Biochemist: A glycine sits partway along a helix in this site, leaving a patch of surface with no side chain. The target is a bacterial DUF1330 domain-containing protein, and the binder is a 76-residue minibinder.

The target sequence: MQMTELDPQNISAAAGVIPENTPFVMLNLLRYKQHADYGDRTDFGPRSGREAYHQGYRPAFGEVAARLESAKGIRPLFLGTVLASLVGPTDEPWDEVALVEYPSFAAFRSITESLEYKRDAAPHREAALENWRLIAMLSQSLS

The starting binder: MSFREAEDLAQFYIFFFYGADEDDGSGSGAKRRLARSIKRRYDRLSPEDQAAVLALIQQYADQGSPAARRLLRVLR

Structural biologist: That glycine is the target's Gly62, and the site runs from its helix onto neighbouring strands. None of these binders has been made or assayed, so every structure and binding effect is a prediction.

Biochemist: In the binder's first helix, how does asparagine in place of Asp8 look for binding?

Structural biologist: Unremarkable, with predicted binding about the same, so Asp8 stays. The aspartate packs against the target's Arg75 and forms a salt bridge, whereas neutral asparagine only grazes it. That charge pair apparently contributes little.

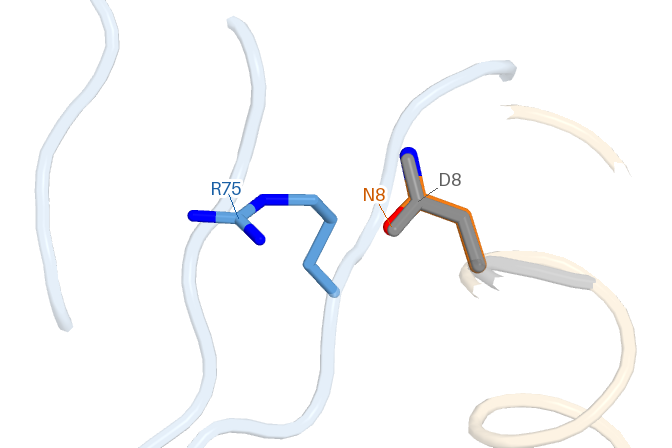
Asparagine in place of Asp8 near target Arg75, with the old side chain gray, the new one orange and target residues blue. Dashes in these pictures mark polar contacts in a single prediction; the discussion ignores those that don't recur across predictions.

Biochemist: True or false: the mutant with isoleucine in place of Phe17 binds less tightly than the starting design.

Structural biologist: True, it is predicted to bind far less tightly. Phe17, in the first helix, lies across the target's Pro59, Gly62 and Glu63, and the mutant has no reliable docked position. A flat ring probably covers the backbone exposed at the glycine better than a shorter, branched side chain can.

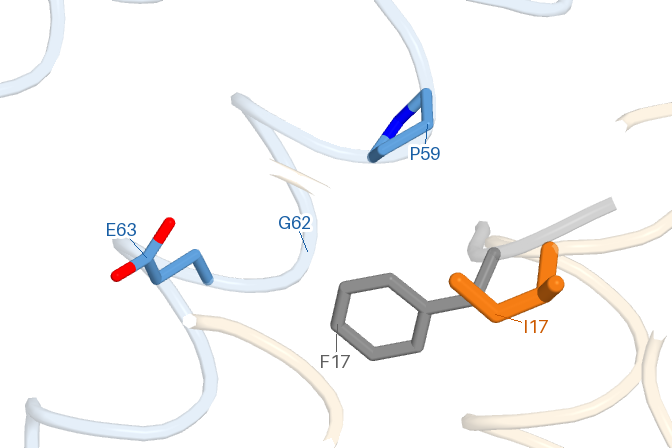
Isoleucine in place of Phe17, with target Pro59, Gly62 and Glu63.

Biochemist: Are aspartate in place of Phe15 and glutamate in place of Ala30, together, expected to enhance or reduce affinity?

Structural biologist: Expected to reduce it sharply, leaving no trustworthy model of the complex. Phe15 reaches from the first helix to the target's Arg58, Pro76, Leu79, Ala98 and Val100, a largely nonpolar pocket ill suited to a carboxylate. Ala30, in the second helix, touches the target's Glu63, which could repel a glutamate. Either edit might be responsible.

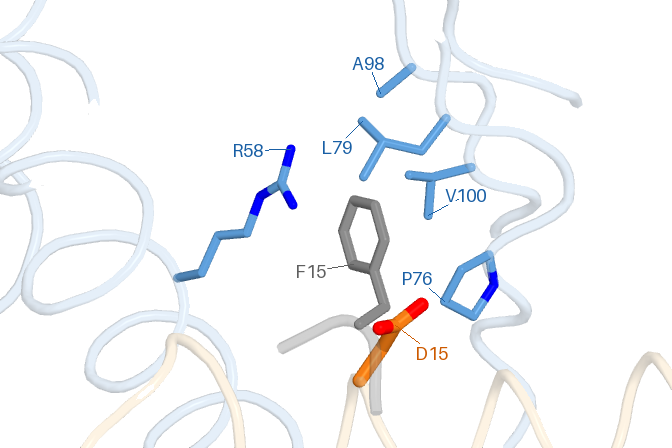
Aspartate in place of Phe15, overlaid on the earlier pose, with target Arg58, Pro76, Leu79, Ala98 and Val100.

Biochemist: Do arginine in place of Phe15 and glutamate in place of Phe16 make the association less stable?

Structural biologist: Yes, much less stable in the prediction, and the binder's placement becomes uncertain. Phe16 normally nestles among the target's Arg58, Phe61, Gly62, Ile74 and Pro76. Swapping both adjacent rings for charges presumably sacrifices their packing and makes burial costly, since charged groups prefer water.

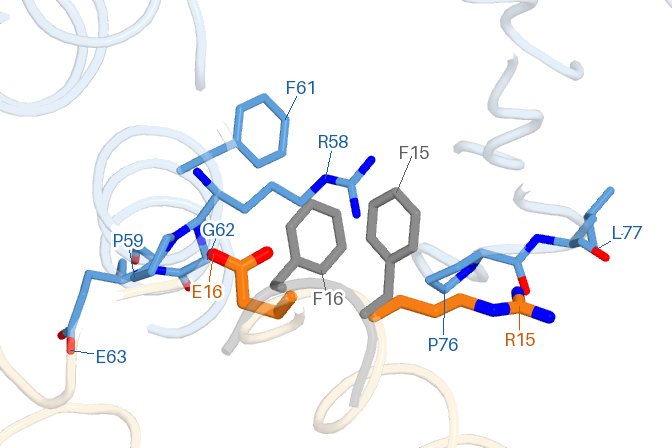
Arginine and glutamate in place of Phe15 and Phe16, overlaid on the earlier pose, with target residues including Arg58, Phe61, Gly62 and Pro76.

Biochemist: Which direction does binding move with phenylalanine in place of Gln11 and serine in place of Gly19?

Structural biologist: Steeply downward in the model, with no convincing docking. Gln11 in the first helix only brushes the target's Pro76, and Gly19 in the loop skims its His54 and Gln55. Such light contacts don't explain the loss. The ring might crowd the interface, or the loop might need glycine's flexibility.

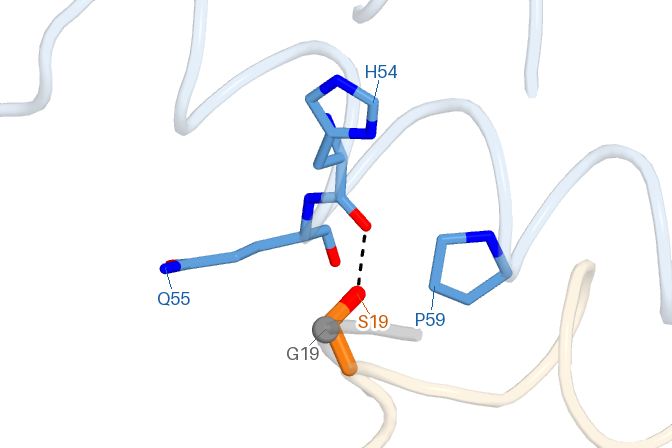
Serine in place of Gly19, with target His54, Gln55 and Pro59.

Biochemist: How does asparagine in place of Tyr18, in the binder's loop, look for binding?

Structural biologist: Promising: predicted binding improves, and this mutant becomes the best design so far. Tyr18 packs against the target's His54, while asparagine makes no lasting contact. Elsewhere, backbone hydrogen bonds appear from binder Phe15 to target Arg58 and from binder Lys31 to target Glu63, although Phe15 leaves the target's Ala98. The smaller residue may let the binder settle more comfortably.

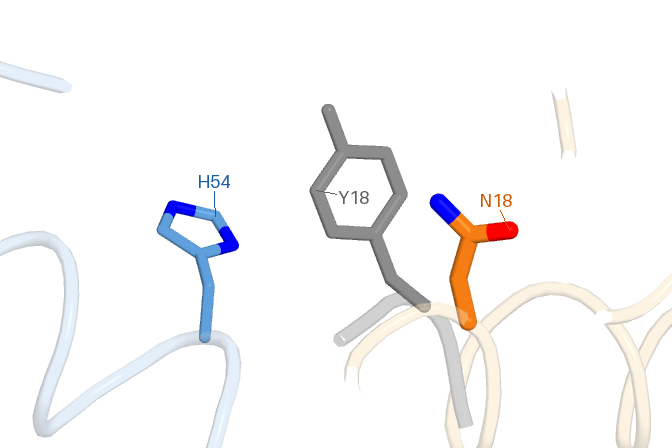
Asparagine in place of Tyr18, with target His54.

Biochemist: Carrying Asn18 forward, true or false: phenylalanine in place of Ala20 gives looser binding than the best design so far.

Structural biologist: True, computed binding is much weaker. Ala20 in the loop rests on the target's Pro59, but the phenylalanine loses that contact and merely brushes Gln55. Binder Phe15 also comes off target Leu79, and binder Ala30 and Lys31 lose their backbone hydrogen bonds to target Glu63. The ring seems too large to fit without shifting the binder.

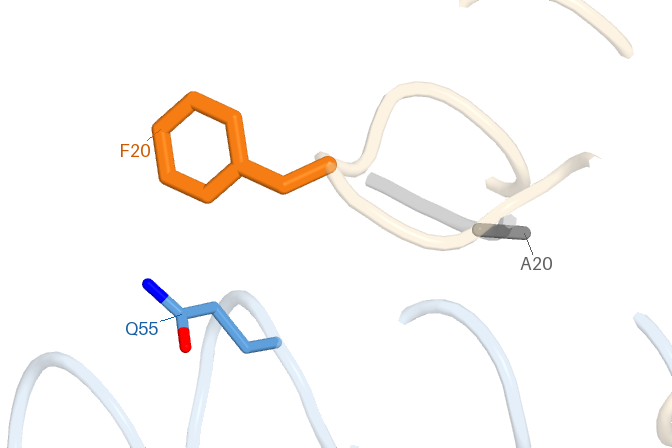
Phenylalanine in place of Ala20, with the old binder overlaid on the new pose, near target Gln55.

Biochemist: Is lysine in place of Phe16 expected to be affinity-enhancing or affinity-reducing?

Structural biologist: Expected to be strongly reducing, with no dependable bound arrangement. This edit isolates Phe16, which here packs against the target's Phe61, Gly62 and Ile74. Lysine's flexible, charged side chain is probably a poor substitute for a ring on that nonpolar surface.

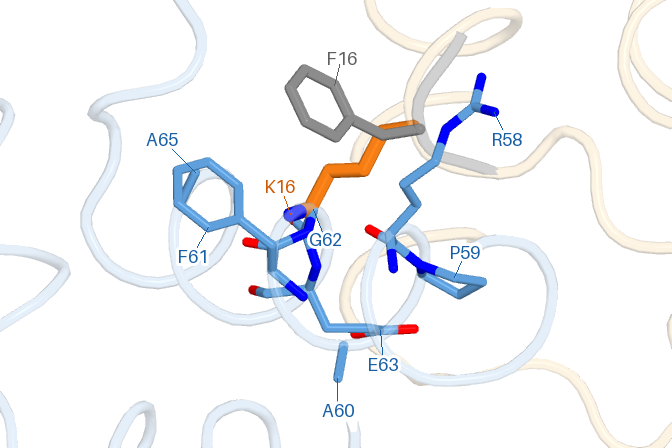
Lysine in place of Phe16, overlaid on the earlier pose, with target residues including Arg58, Phe61 and Gly62.

Biochemist: Do leucines in place of both Phe12 and Phe17 make the association less stable?

Structural biologist: Yes, predicted stability drops greatly, and the docking is unresolved. Phe12, in the first helix, covers the target's Gly62, Ala65 and Ile74, while Phe17 covers Pro59, Gly62 and Glu63. Leucine is also hydrophobic, so size and flatness seem to matter around the glycine, though I can't apportion the loss between the edits.

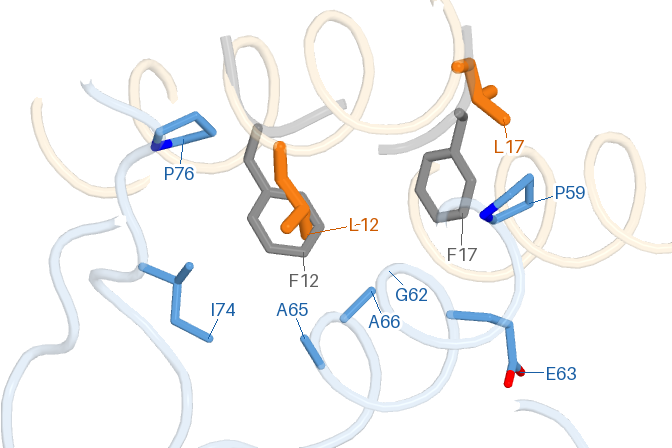
Leucines in place of Phe12 and Phe17, with target residues including Pro59, Gly62, Glu63, Ala65 and Ile74.

Biochemist: Which way does binding move with leucine in place of Phe15 and alanine in place of Gly19?

Structural biologist: Far downward, by prediction, and the binder finds no clear seat. Phe15 packs against the target's Arg58, Pro76 and Leu79 and hydrogen-bonds to Arg58 through the backbone. Gly19 just skims the target's His54, Gln55 and Pro59. Leucine may underfill the pocket, or alanine's methyl may strain the loop.

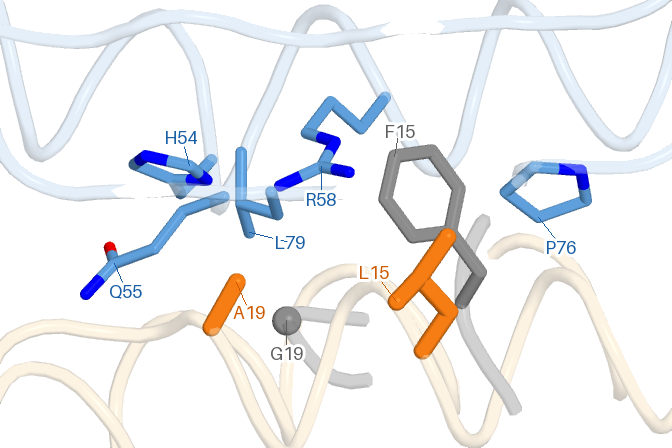
Leucine and alanine in place of Phe15 and Gly19, with target His54, Gln55, Arg58, Pro76 and Leu79.

Biochemist: How does tryptophan in place of Ala30 look?

Structural biologist: Unremarkable: modelled binding is essentially unchanged, and Ala30 stays. Tryptophan keeps the backbone hydrogen bond to the target's Glu63 and the packing on Glu63 and Arg67, and adds Ala66. There seems to be room at this edge, but little reward for filling it.

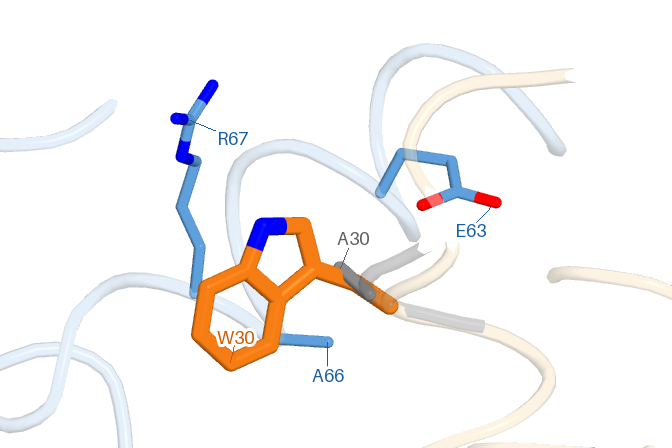
Tryptophan in place of Ala30, with target Glu63, Ala66 and Arg67.

Biochemist: True or false: with isoleucine in place of Ala20, the binder holds less tightly than the best design so far.

Structural biologist: False; predicted binding is roughly equal, so the alanine remains. Isoleucine preserves the contact with the target's Pro59 that phenylalanine loses, suggesting that moderate bulk fits. The backbone hydrogen bond from binder Phe15 to target Arg58 disappears, so that bond alone seems not to be decisive.

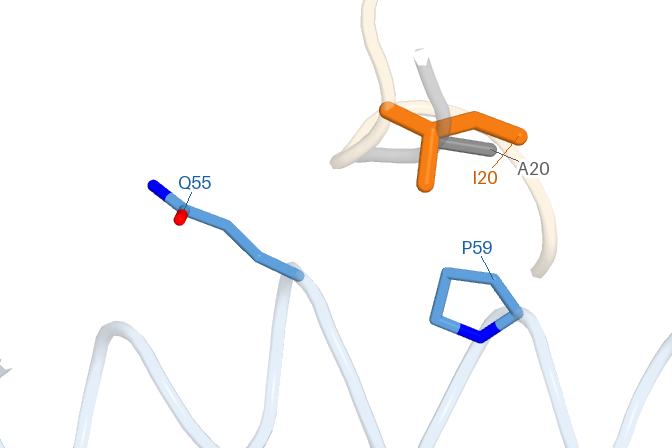
Isoleucine in place of Ala20, with target Gln55 and Pro59.

Biochemist: Should we expect threonine in place of Phe12 to enhance or reduce affinity?

Structural biologist: Expect it to reduce affinity. Where the ring covers the target's Gly62, Ala65 and Ile74, threonine makes only glancing contact with Ile74 and Pro76. Binder Phe15 regains target Ala98, but the backbone hydrogen bonds from binder Phe15 and Lys31 are lost. Threonine is probably too small to cover the patch.

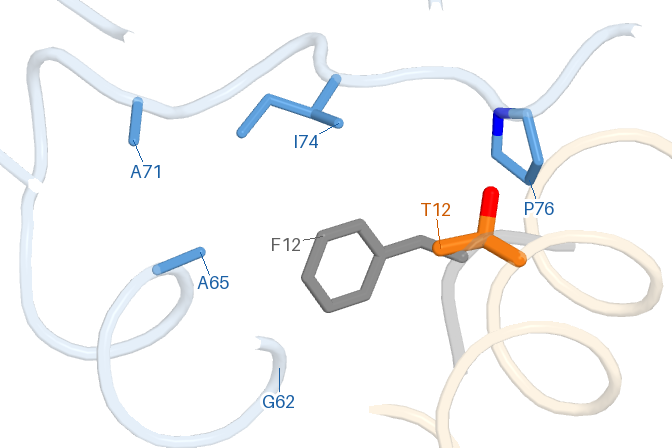
Threonine in place of Phe12, with target Gly62, Ala65, Ala71, Ile74 and Pro76.

Biochemist: Do arginines in place of both Gln11 and Lys31 make the association less stable?

Structural biologist: No, it is predicted to become more stable, making this the best design so far. Arg11, like the glutamine, only brushes the target's Pro76. Arg31, in the second helix, grazes the target's Glu63 and lacks the lysine's backbone hydrogen bond. These contacts don't account for the gain, and neither edit can be credited alone.

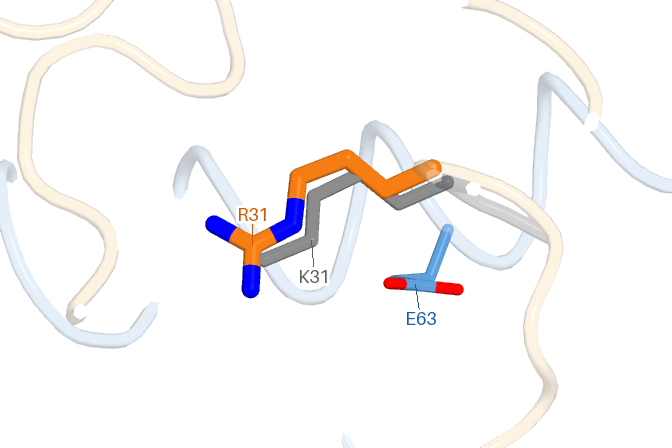
Arginine in place of Lys31, with target Glu63.

Biochemist: With both arginines and Asn18 kept, where does binding go with aspartate in place of Phe16?

Structural biologist: Sharply downward in the prediction, with no credible bound position. The ring sits against the target's Arg58, Phe61, Gly62 and Ile74, and even the nearby arginine doesn't rescue an aspartate. Both charges fare badly here, which points to a need for nonpolar bulk.

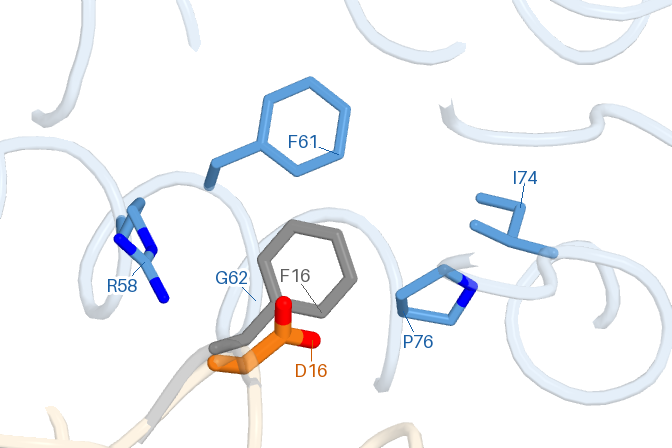
Aspartate in place of Phe16, overlaid on the earlier pose, with target Arg58, Phe61, Gly62, Ile74 and Pro76.

Biochemist: How does glutamine in place of Arg33, in the binder's second helix, look for binding?

Structural biologist: Computed binding is about level, so Arg33 stays. Neither side chain holds a steady contact with the target, which likely explains the indifference. Binder Phe12 loses its packing on target Ala71 at no evident cost.

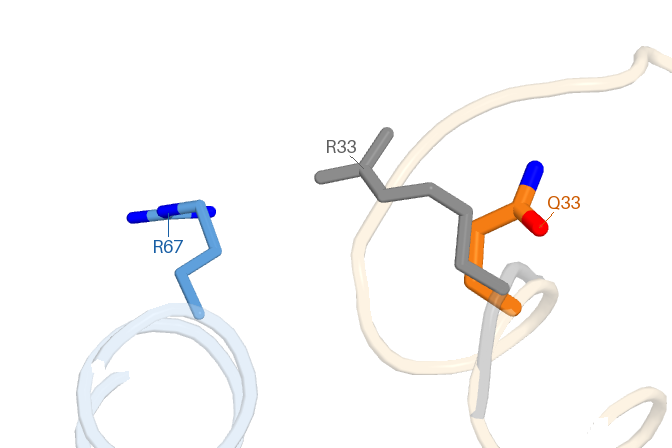
Glutamine in place of Arg33, with target Arg67.

Biochemist: Which design comes out best overall?

Structural biologist: The one with asparagine in place of Tyr18 and arginines in place of Gln11 and Lys31. It is predicted to bind far better than the starting design, with a confidently modelled interface.

Its sequence: MSFREAEDLARFYIFFFNGADEDDGSGSGARRRLARSIKRRYDRLSPEDQAAVLALIQQYADQGSPAARRLLRVLR

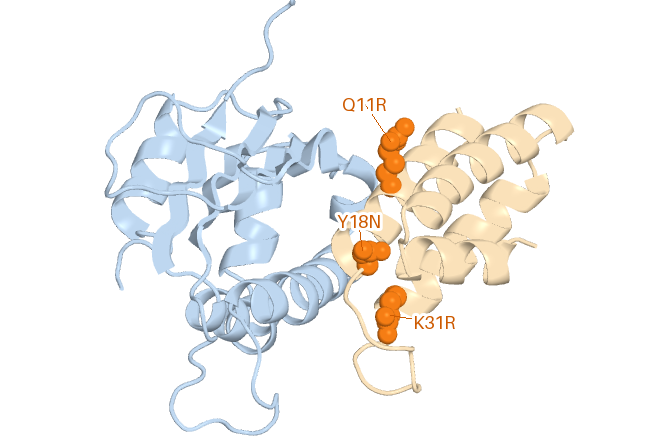
The final complex, with the target pale blue, the binder pale orange and the side chains that differ from the start as orange spheres.

Biochemist: What does this target want from a binder?

Structural biologist: The predictions favor a cluster of aromatic rings on the first helix. Binder Phe12, Phe16 and Phe17 surround the target's Gly62, while Phe15 reaches its Arg58, Pro76, Leu79 and Val100. Single edits support the rings at 12, 16 and 17; the case for Phe15 rests on its contacts and on paired edits.

In the binder's loop, they favor asparagine over tyrosine at 18, alanine or isoleucine at 20 against the target's Pro59, and, less certainly, glycine at 19. Arginines at 11 and 31 are favored as a pair. Binder Glu5 and Asp8 form salt bridges with target Lys72 and Arg75, though the latter looks dispensable, and positions 30 and 33 tolerate some change. What the predictions counsel against is putting charges or smaller side chains into the aromatic cluster, or a bulky ring at 20.